# Editing a nanobody against a DJ-1/PfpI domain-containing protein

The target is a DJ-1/PfpI domain-containing protein, or possibly one domain of it: MRAVFVIAKQNFRDEELFHSKEELEKKGIQTKIASTIKGPCLGSKGETAEAELSLEEINSDEFDAIVFVGGSGSSVFFNNKTALSLARTFFEEKKVVGAICIAPSILANAWLLKGKKVTSFPSEESNLKEKGAKYTGKPVESDGKIITANGPGAARDFGKKIVELLA

The starting binder is a nanobody (VHH) of 121 residues: QVQLQESGGGLVQAGGSLRLSCAASGRNLRKDAMGWFRQAPGKEREFVAAIIGIEGIINYADSVKGRFTISRDNAKNTVYLQMNSLKPEDTAVYYCAALILRIGGRGDRYWGQGTQVTVSS

Modelled complex:
Amino acid sequence: MRAVFVIAKQNFRDEELFHSKEELEKKGIQTKIASTIKGPCLGSKGETAEAELSLEEINSDEFDAIVFVGGSGSSVFFNNKTALSLARTFFEEKKVVGAICIAPSILANAWLLKGKKVTSFPSEESNLKEKGAKYTGKPVESDGKIITANGPGAARDFGKKIVELLA
Amino acid sequence: QVQLQESGGGLVQAGGSLRLSCAASGRNLRKDAMGWFRQAPGKEREFVAAIIGIEGIINYADSVKGRFTISRDNAKNTVYLQMNSLKPEDTAVYYCAALILRIGGRGDRYWGQGTQVTVSS
């Protein structure tokens, strides 16, 4: 099983990446990190990560899950054509599509959430509802292969749920 | 293998300014990150500011944004923290950090010895 995490170059939320990634890796899931371009990324709490893929280099055939990490910097993906297309492609291929914190708006803007039970960071509730989602506000929520979570405090449970969906 | 030498701490009145410096040796860090963390008595060490990569991507903690400026001099392998409009809440030991990029995981972190900043009201 293989997963790709999508993070912003700047101000990704550290816990949302590293805690969820750790839970996947504990269960033998291989992970890669992608961003808008390859190279160094700096989290809002000062952790560092290297993006080894650009968005354009993500091949859905190589992955069983795509996971959009939040943090204030992840708003760069909200209208990014490639990010939205990747979310749709993974969904259409019946693969796991995850998003945490503000990142569920990526899935909403890709029009994947109509009729789906979801959560997010509170700031995104209106956008998710406008796009037809059934907003629950829980820390972690899943509906089929779509999994959402509301922020860094939910990152480990979010990761554990992704593991369940990949099993 | 990375050694970090901090300077510039001290006592200052609220509203004042200080400039911290951190010189690194043992490794050229221009492709990696250097930054500052701080620890107030009874609190956990918290992020303040960092600069990463050749592009010079910079993050600040919300509590210091607009008041603190991080910069670096690659020729001297040195990072600076200009601290303006200091508040008593900024009182802490300030630690320089080097954060070495690692593919597939969290970057490795090295710490300086810390320098005390005390802001009196």

Residues are numbered sequentially along each chain, not by an antibody scheme. Every structure here is a computed model, and every effect on binding is predicted by scoring such models, not measured.

## The site

The site centres on the target's strand residues P40 to G43 and G46 to E50. Beside them lie loop residues, including Q10 and N11, and helical residues, including F18, K21 and E22.

In the starting design, the binder's CDR2 covers target P40 and L42 and reaches Q10 and N11. CDR3 lies along target E47, T48 and E50 and extends to the helical residues. Framework residue F47 rests against target S44, K45 and G46. Each trial makes one edit to the running best, initially the starting design, and is judged against it.

## Trial 1: E55W

E55W, in CDR2, leaves predicted affinity about the same. The glutamate only grazes target P40, whereas tryptophan lies against G39 and P40. Binder I57 and I103 gain contacts too, but I52 loses target L42 and T48. The gains and losses may cancel, and E55 stays.

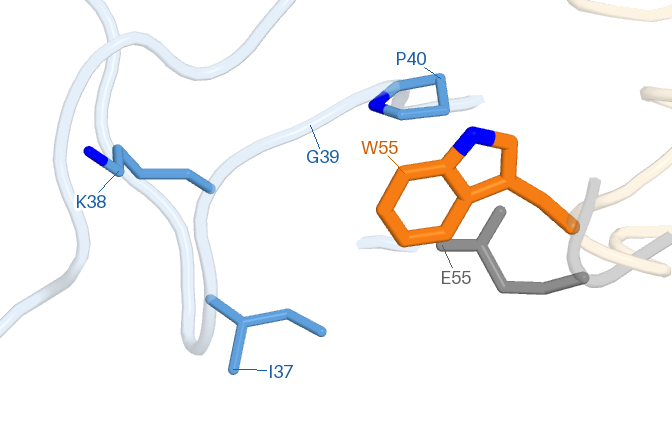
E55W beside target G39 and P40, with the old side chain in gray, the new one in orange and target residues in blue. Each close-up shows one of several predicted models, with close polar atoms joined by dashes; only those that persist from model to model count as bonds in the text.

## Trial 2: I52L

With I52L, in CDR2, predicted affinity rises. Isoleucine touches target P40, L42 and T48, and leucine keeps only the first two. Around it, however, binder E55 settles against target P40, I57 against L42 and R109 against E47. Moving the side-chain branch away from the backbone may let CDR2 fit this nonpolar patch more comfortably. L52 is carried forward.

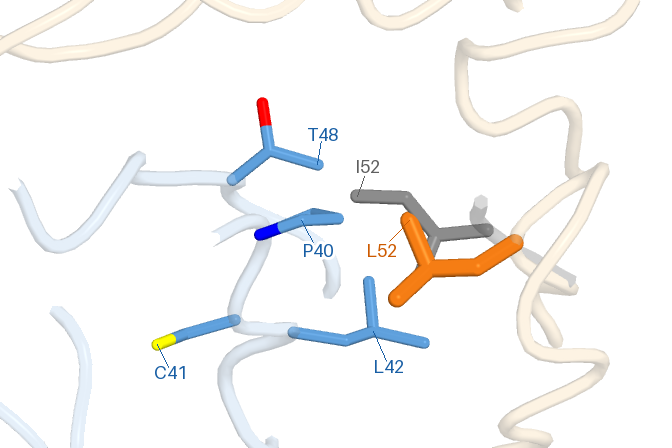
I52L with target P40, C41, L42 and T48.

## Trial 3: G107S

The CDR3 edit G107S is far inferior by the score. Glycine makes a backbone-to-backbone hydrogen bond with target T48. Serine hydrogen bonds to T48 as well, but the backbone pairing is gone, as is the packing of binder R109 against target E47. The loop probably needs glycine's small size or backbone freedom here, so G107 stays.

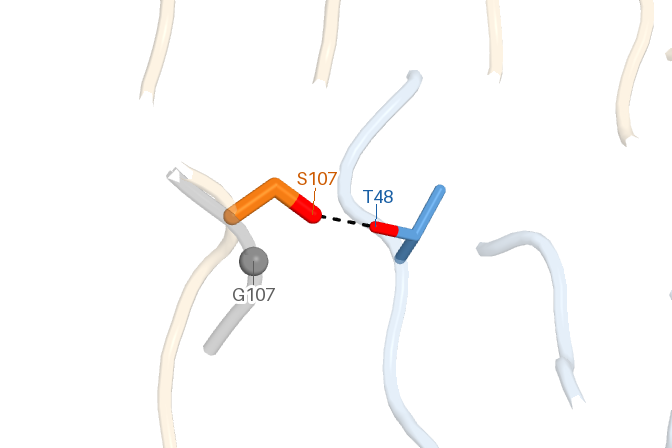
G107S next to target T48.

## Trial 4: L99T

Predicted affinity rises with L99T, in CDR3. In the running best, leucine only brushes target G46 and T48. The shorter threonine sits against T48. Binder L52 gains contact with target C41, and R109 hydrogen bonds to the backbone of target G46, although E55 and R109 lose some packing. A compact residue may let its neighbours seat better. T99 joins the running best.

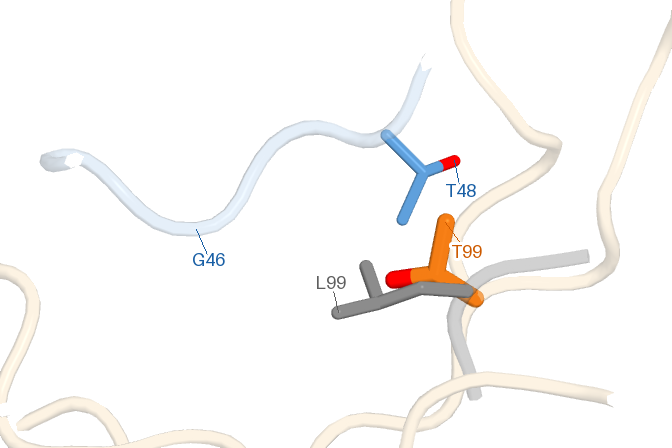
L99T with target G46 and T48.

## Trial 5: G107W

G107W, in CDR3, makes predicted affinity fall sharply. Glycine now has only marginal contact with target T48, while tryptophan lies against P40 and T48. Binder L101 loses those same two residues, and I103 loses target E52. The large ring seems to displace existing packing. Since serine also fares badly, this position may tolerate little besides glycine. The edit is dropped.

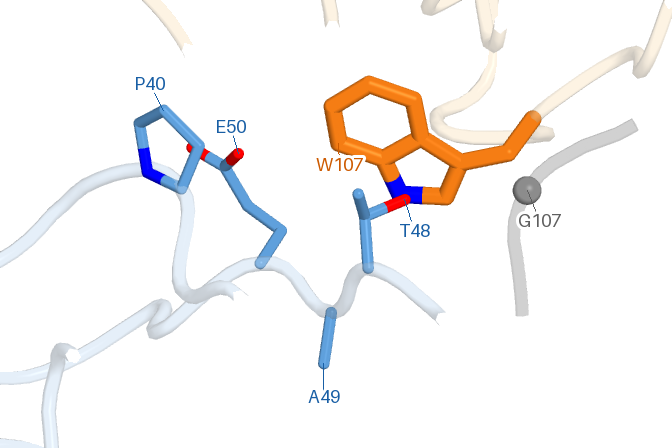
G107W with target P40, T48, A49 and E50.

## Trial 6: I57V

I57V, in CDR2, is inferior by the score. Isoleucine spans target Q10 and L42, but valine, one carbon smaller, reaches only Q10. The lost hydrophobic contact with L42 is the likely cost, and I57 is retained.

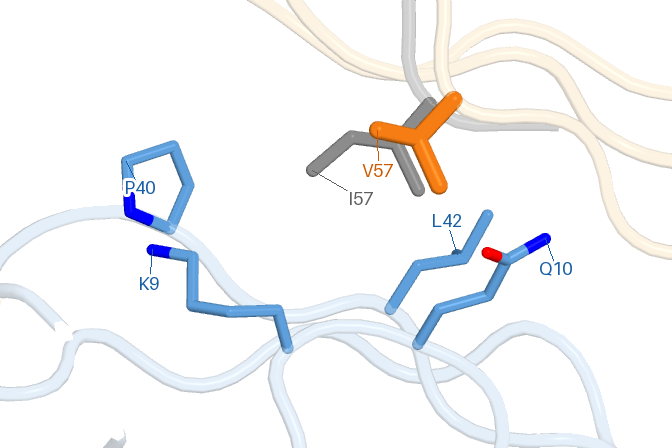
I57V among target K9, Q10, P40 and L42.

## Trial 7: L101P

L101P, in CDR3, is superior by the score. Both leucine and proline rest on target P40 and T48, so the contacts do not explain the gain. One possibility is that proline, whose ring restricts the backbone, favors the bound shape of the loop. The running best now carries L52, T99 and P101.

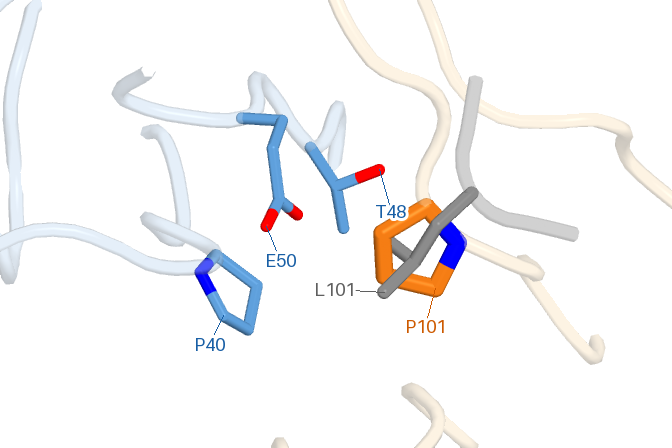
L101P with target P40, T48 and E50.

## Trial 8: G105P

With G105P, in CDR3, predicted affinity falls. Glycine skims target F18, T48 and A49, and proline is just as loosely placed by F18, K21 and T48. Binder G107 regains its backbone hydrogen bond with target T48, so the contacts offer no clear cause. Proline's constraint may be unsuited to this part of the loop. G105 stays.

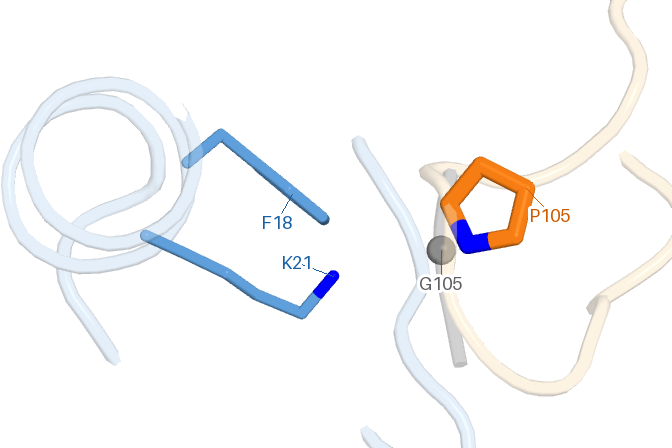
G105P near target F18 and K21.

## Trial 9: L52I

L52I restores the original CDR2 residue and is far inferior by the score. Isoleucine keeps target P40 and L42 but trades C41 for T48. Binder I57 shifts from target L42 to K9, and P101 loses target P40. This agrees with trial 2: in both directions, leucine at 52 goes with I57 touching L42, suggesting that the isomers differ in how they position their neighbours. L52 is kept.

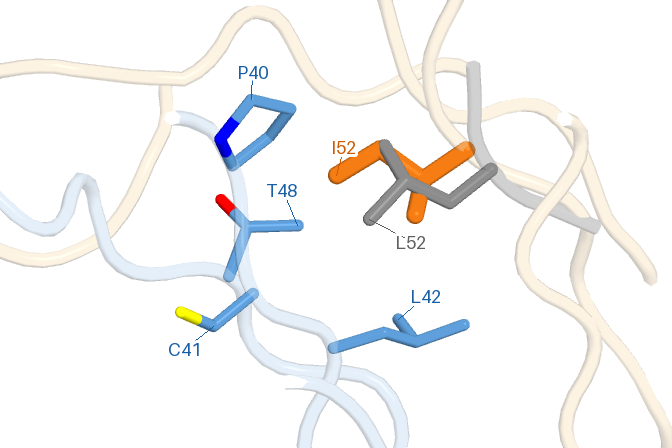
L52I with target P40, C41, L42 and T48.

## Trial 10: P101E

Predicted affinity falls steeply with the CDR3 edit P101E. Glutamate keeps proline's contacts with target P40 and T48 and adds a hydrogen bond to T48, and the backbone bond of binder G107 returns. However, the new carboxylate lies close to target E50, and binder I103 loses its contact with E50. Charge repulsion, perhaps with the loss of proline's rigidity, plausibly outweighs the added bonds. P101 stays.

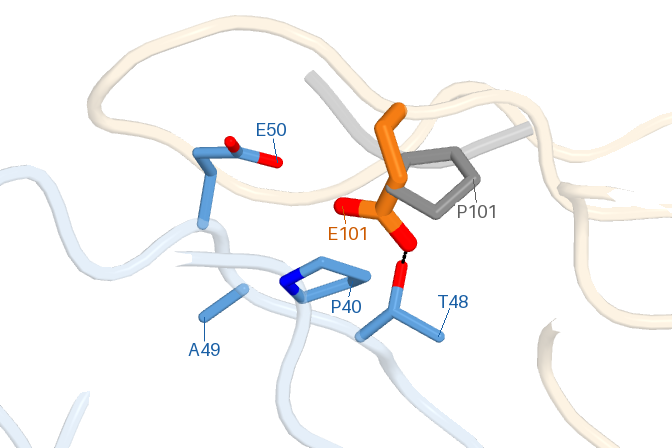
P101E with target P40, T48, A49 and E50.

## Trial 11: I57Q

I57Q, in CDR2, gives a much inferior design by the score. Where isoleucine sits against target Q10 and L42, glutamine makes only glancing contact with K9, Q10, P40 and L42. The backbone bond between binder G107 and target T48 reappears without making up the difference. Together with I57V, this suggests that position 57 needs both reach and hydrophobicity. The edit is discarded.

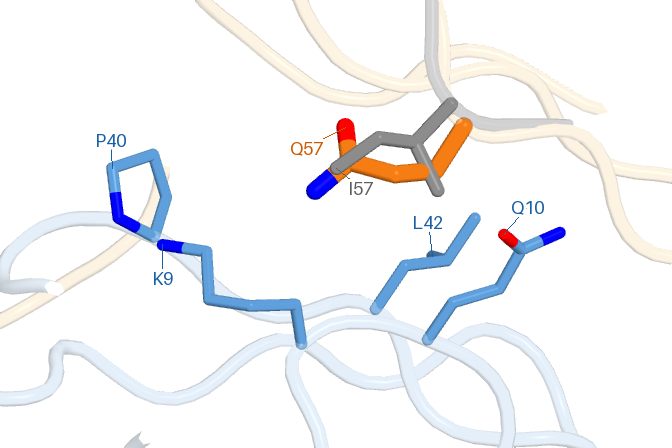
I57Q among target K9, Q10, P40 and L42.

## Trial 12: G105K

The CDR3 edit G105K is about level by the score. Like glycine, lysine only skirts the target around F18, T48 and A49, now also brushing I33 and E50. Backbone hydrogen bonds appear from binder R102 and G104 to target E50, and from G107 to T48. Why they bring no clear gain is not apparent from the contacts. The running best is unchanged.

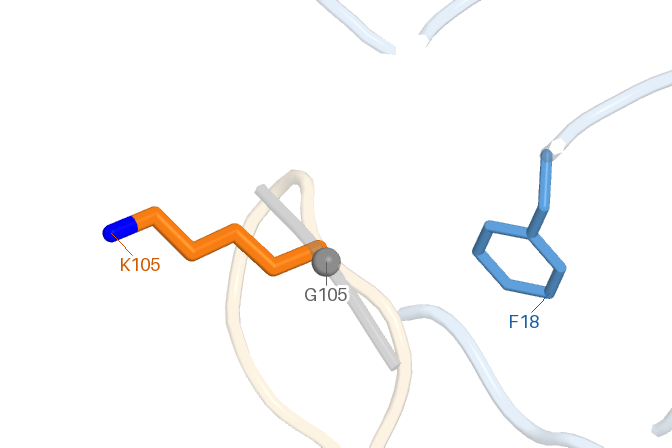
G105K near target F18.

## Trial 13: G104W

G104W, in CDR3, brings a large fall in predicted affinity. The glycine backbone hydrogen bonds to target K21, whereas tryptophan finds no stable contact with the target. Its bulk probably prevents the loop from taking the shape that presents this backbone to K21. G104 is retained.

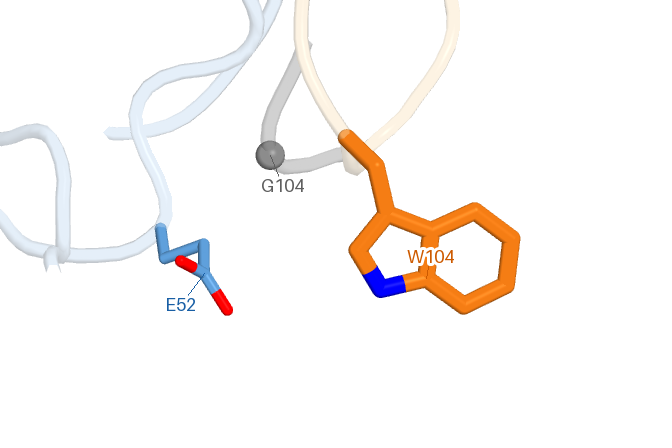
G104W shown with target E52.

## Trial 14: R106K

Predicted affinity is essentially unchanged by R106K, in CDR3. Arginine lies against target F18 and E47 and forms salt bridges with E22 and E47. Lysine keeps all of this except the bridge to E22, which therefore appears dispensable while the rest holds. The running best keeps R106.

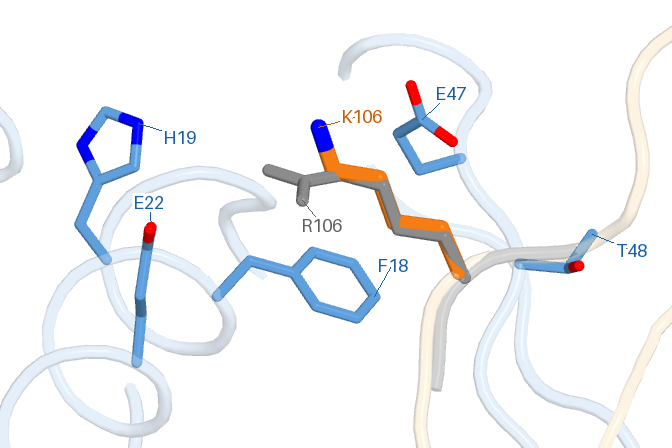
R106K with target F18, H19, E22, E47 and T48.

## Trial 15: N59L

By the score, the CDR2 edit N59L is far inferior. Asparagine hydrogen bonds to target Q10 and N11 and to the backbone of L42 and G43, while also resting against L42. Leucine touches N11 and L42, but its side chain cannot hydrogen bond. The losses spread: binder F47 leaves target S44, I57 leaves L42, and I58 loses its backbone bond to Q10. The amide appears to anchor this whole side of the interface, and N59 stays.

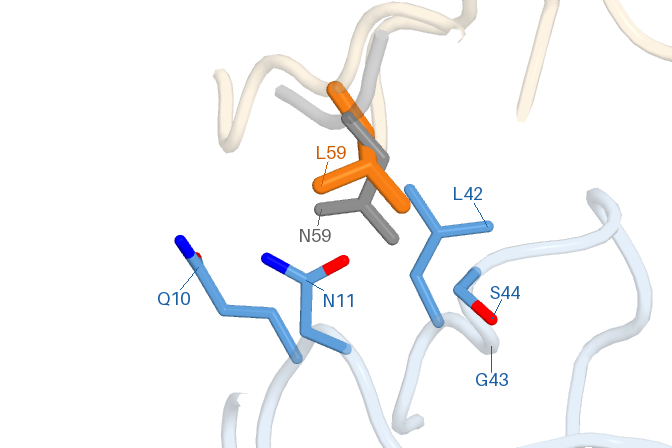
N59L with target Q10, N11, L42, G43 and S44.

## Trial 16: G105S

G105S, in CDR3, makes no appreciable difference to predicted affinity. Serine, like glycine, has only faint contact with target F18 and T48, and nothing changes elsewhere. With lysine also tolerated and proline disfavored, backbone freedom seems to matter more here than side-chain size. The edit is not carried forward.

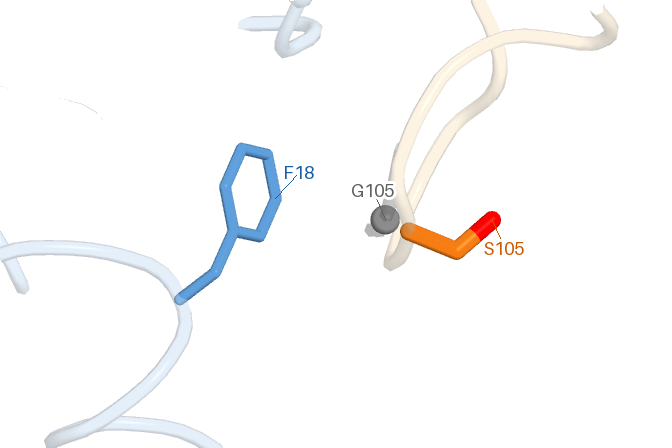
G105S near target F18.

## The final design: I52L, L99T and L101P

The overall best design carries I52L, L99T and L101P. It is far superior to the start by the score, and its interface is predicted with confidence, although whether it really binds is unknown.

Final sequence: QVQLQESGGGLVQAGGSLRLSCAASGRNLRKDAMGWFRQAPGKEREFVAAILGIEGIINYADSVKGRFTISRDNAKNTVYLQMNSLKPEDTAVYYCAATIPRIGGRGDRYWGQGTQVTVSS

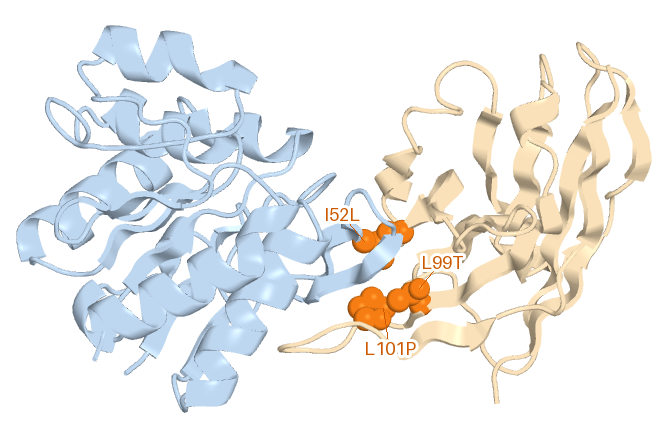
The final complex, with the target in pale blue, the binder in pale orange and the side chains changed by I52L, L99T and L101P as orange spheres.

## What this target wants from a binder

In CDR2, the predictions favor well-fitted hydrophobic side chains over target P40, C41 and L42: leucine at binder position 52 and isoleucine at 57. Beside them they favor asparagine at 59, whose amide bonds to target Q10, N11 and the strand backbone.

In CDR3, they favor compact residues against target T48, namely threonine at 99 and proline at 101, along with glycine at 104 and 107. Either arginine or lysine serves at 106, where a long, positively charged side chain meets target F18 and E47. Binder positions 55 and 105 look more permissive, though no edit tried there offers a gain.

The predictions argue against isoleucine at 52, a shorter or polar residue at 57, and a nonpolar replacement at 59. They also disfavor a negative charge at 101 beside target E50, bulk at 104, proline at 105, and either a small or a large side chain at 107. An added contact alone is a poor guide to predicted affinity, so judge each edit also by what happens to its neighbours.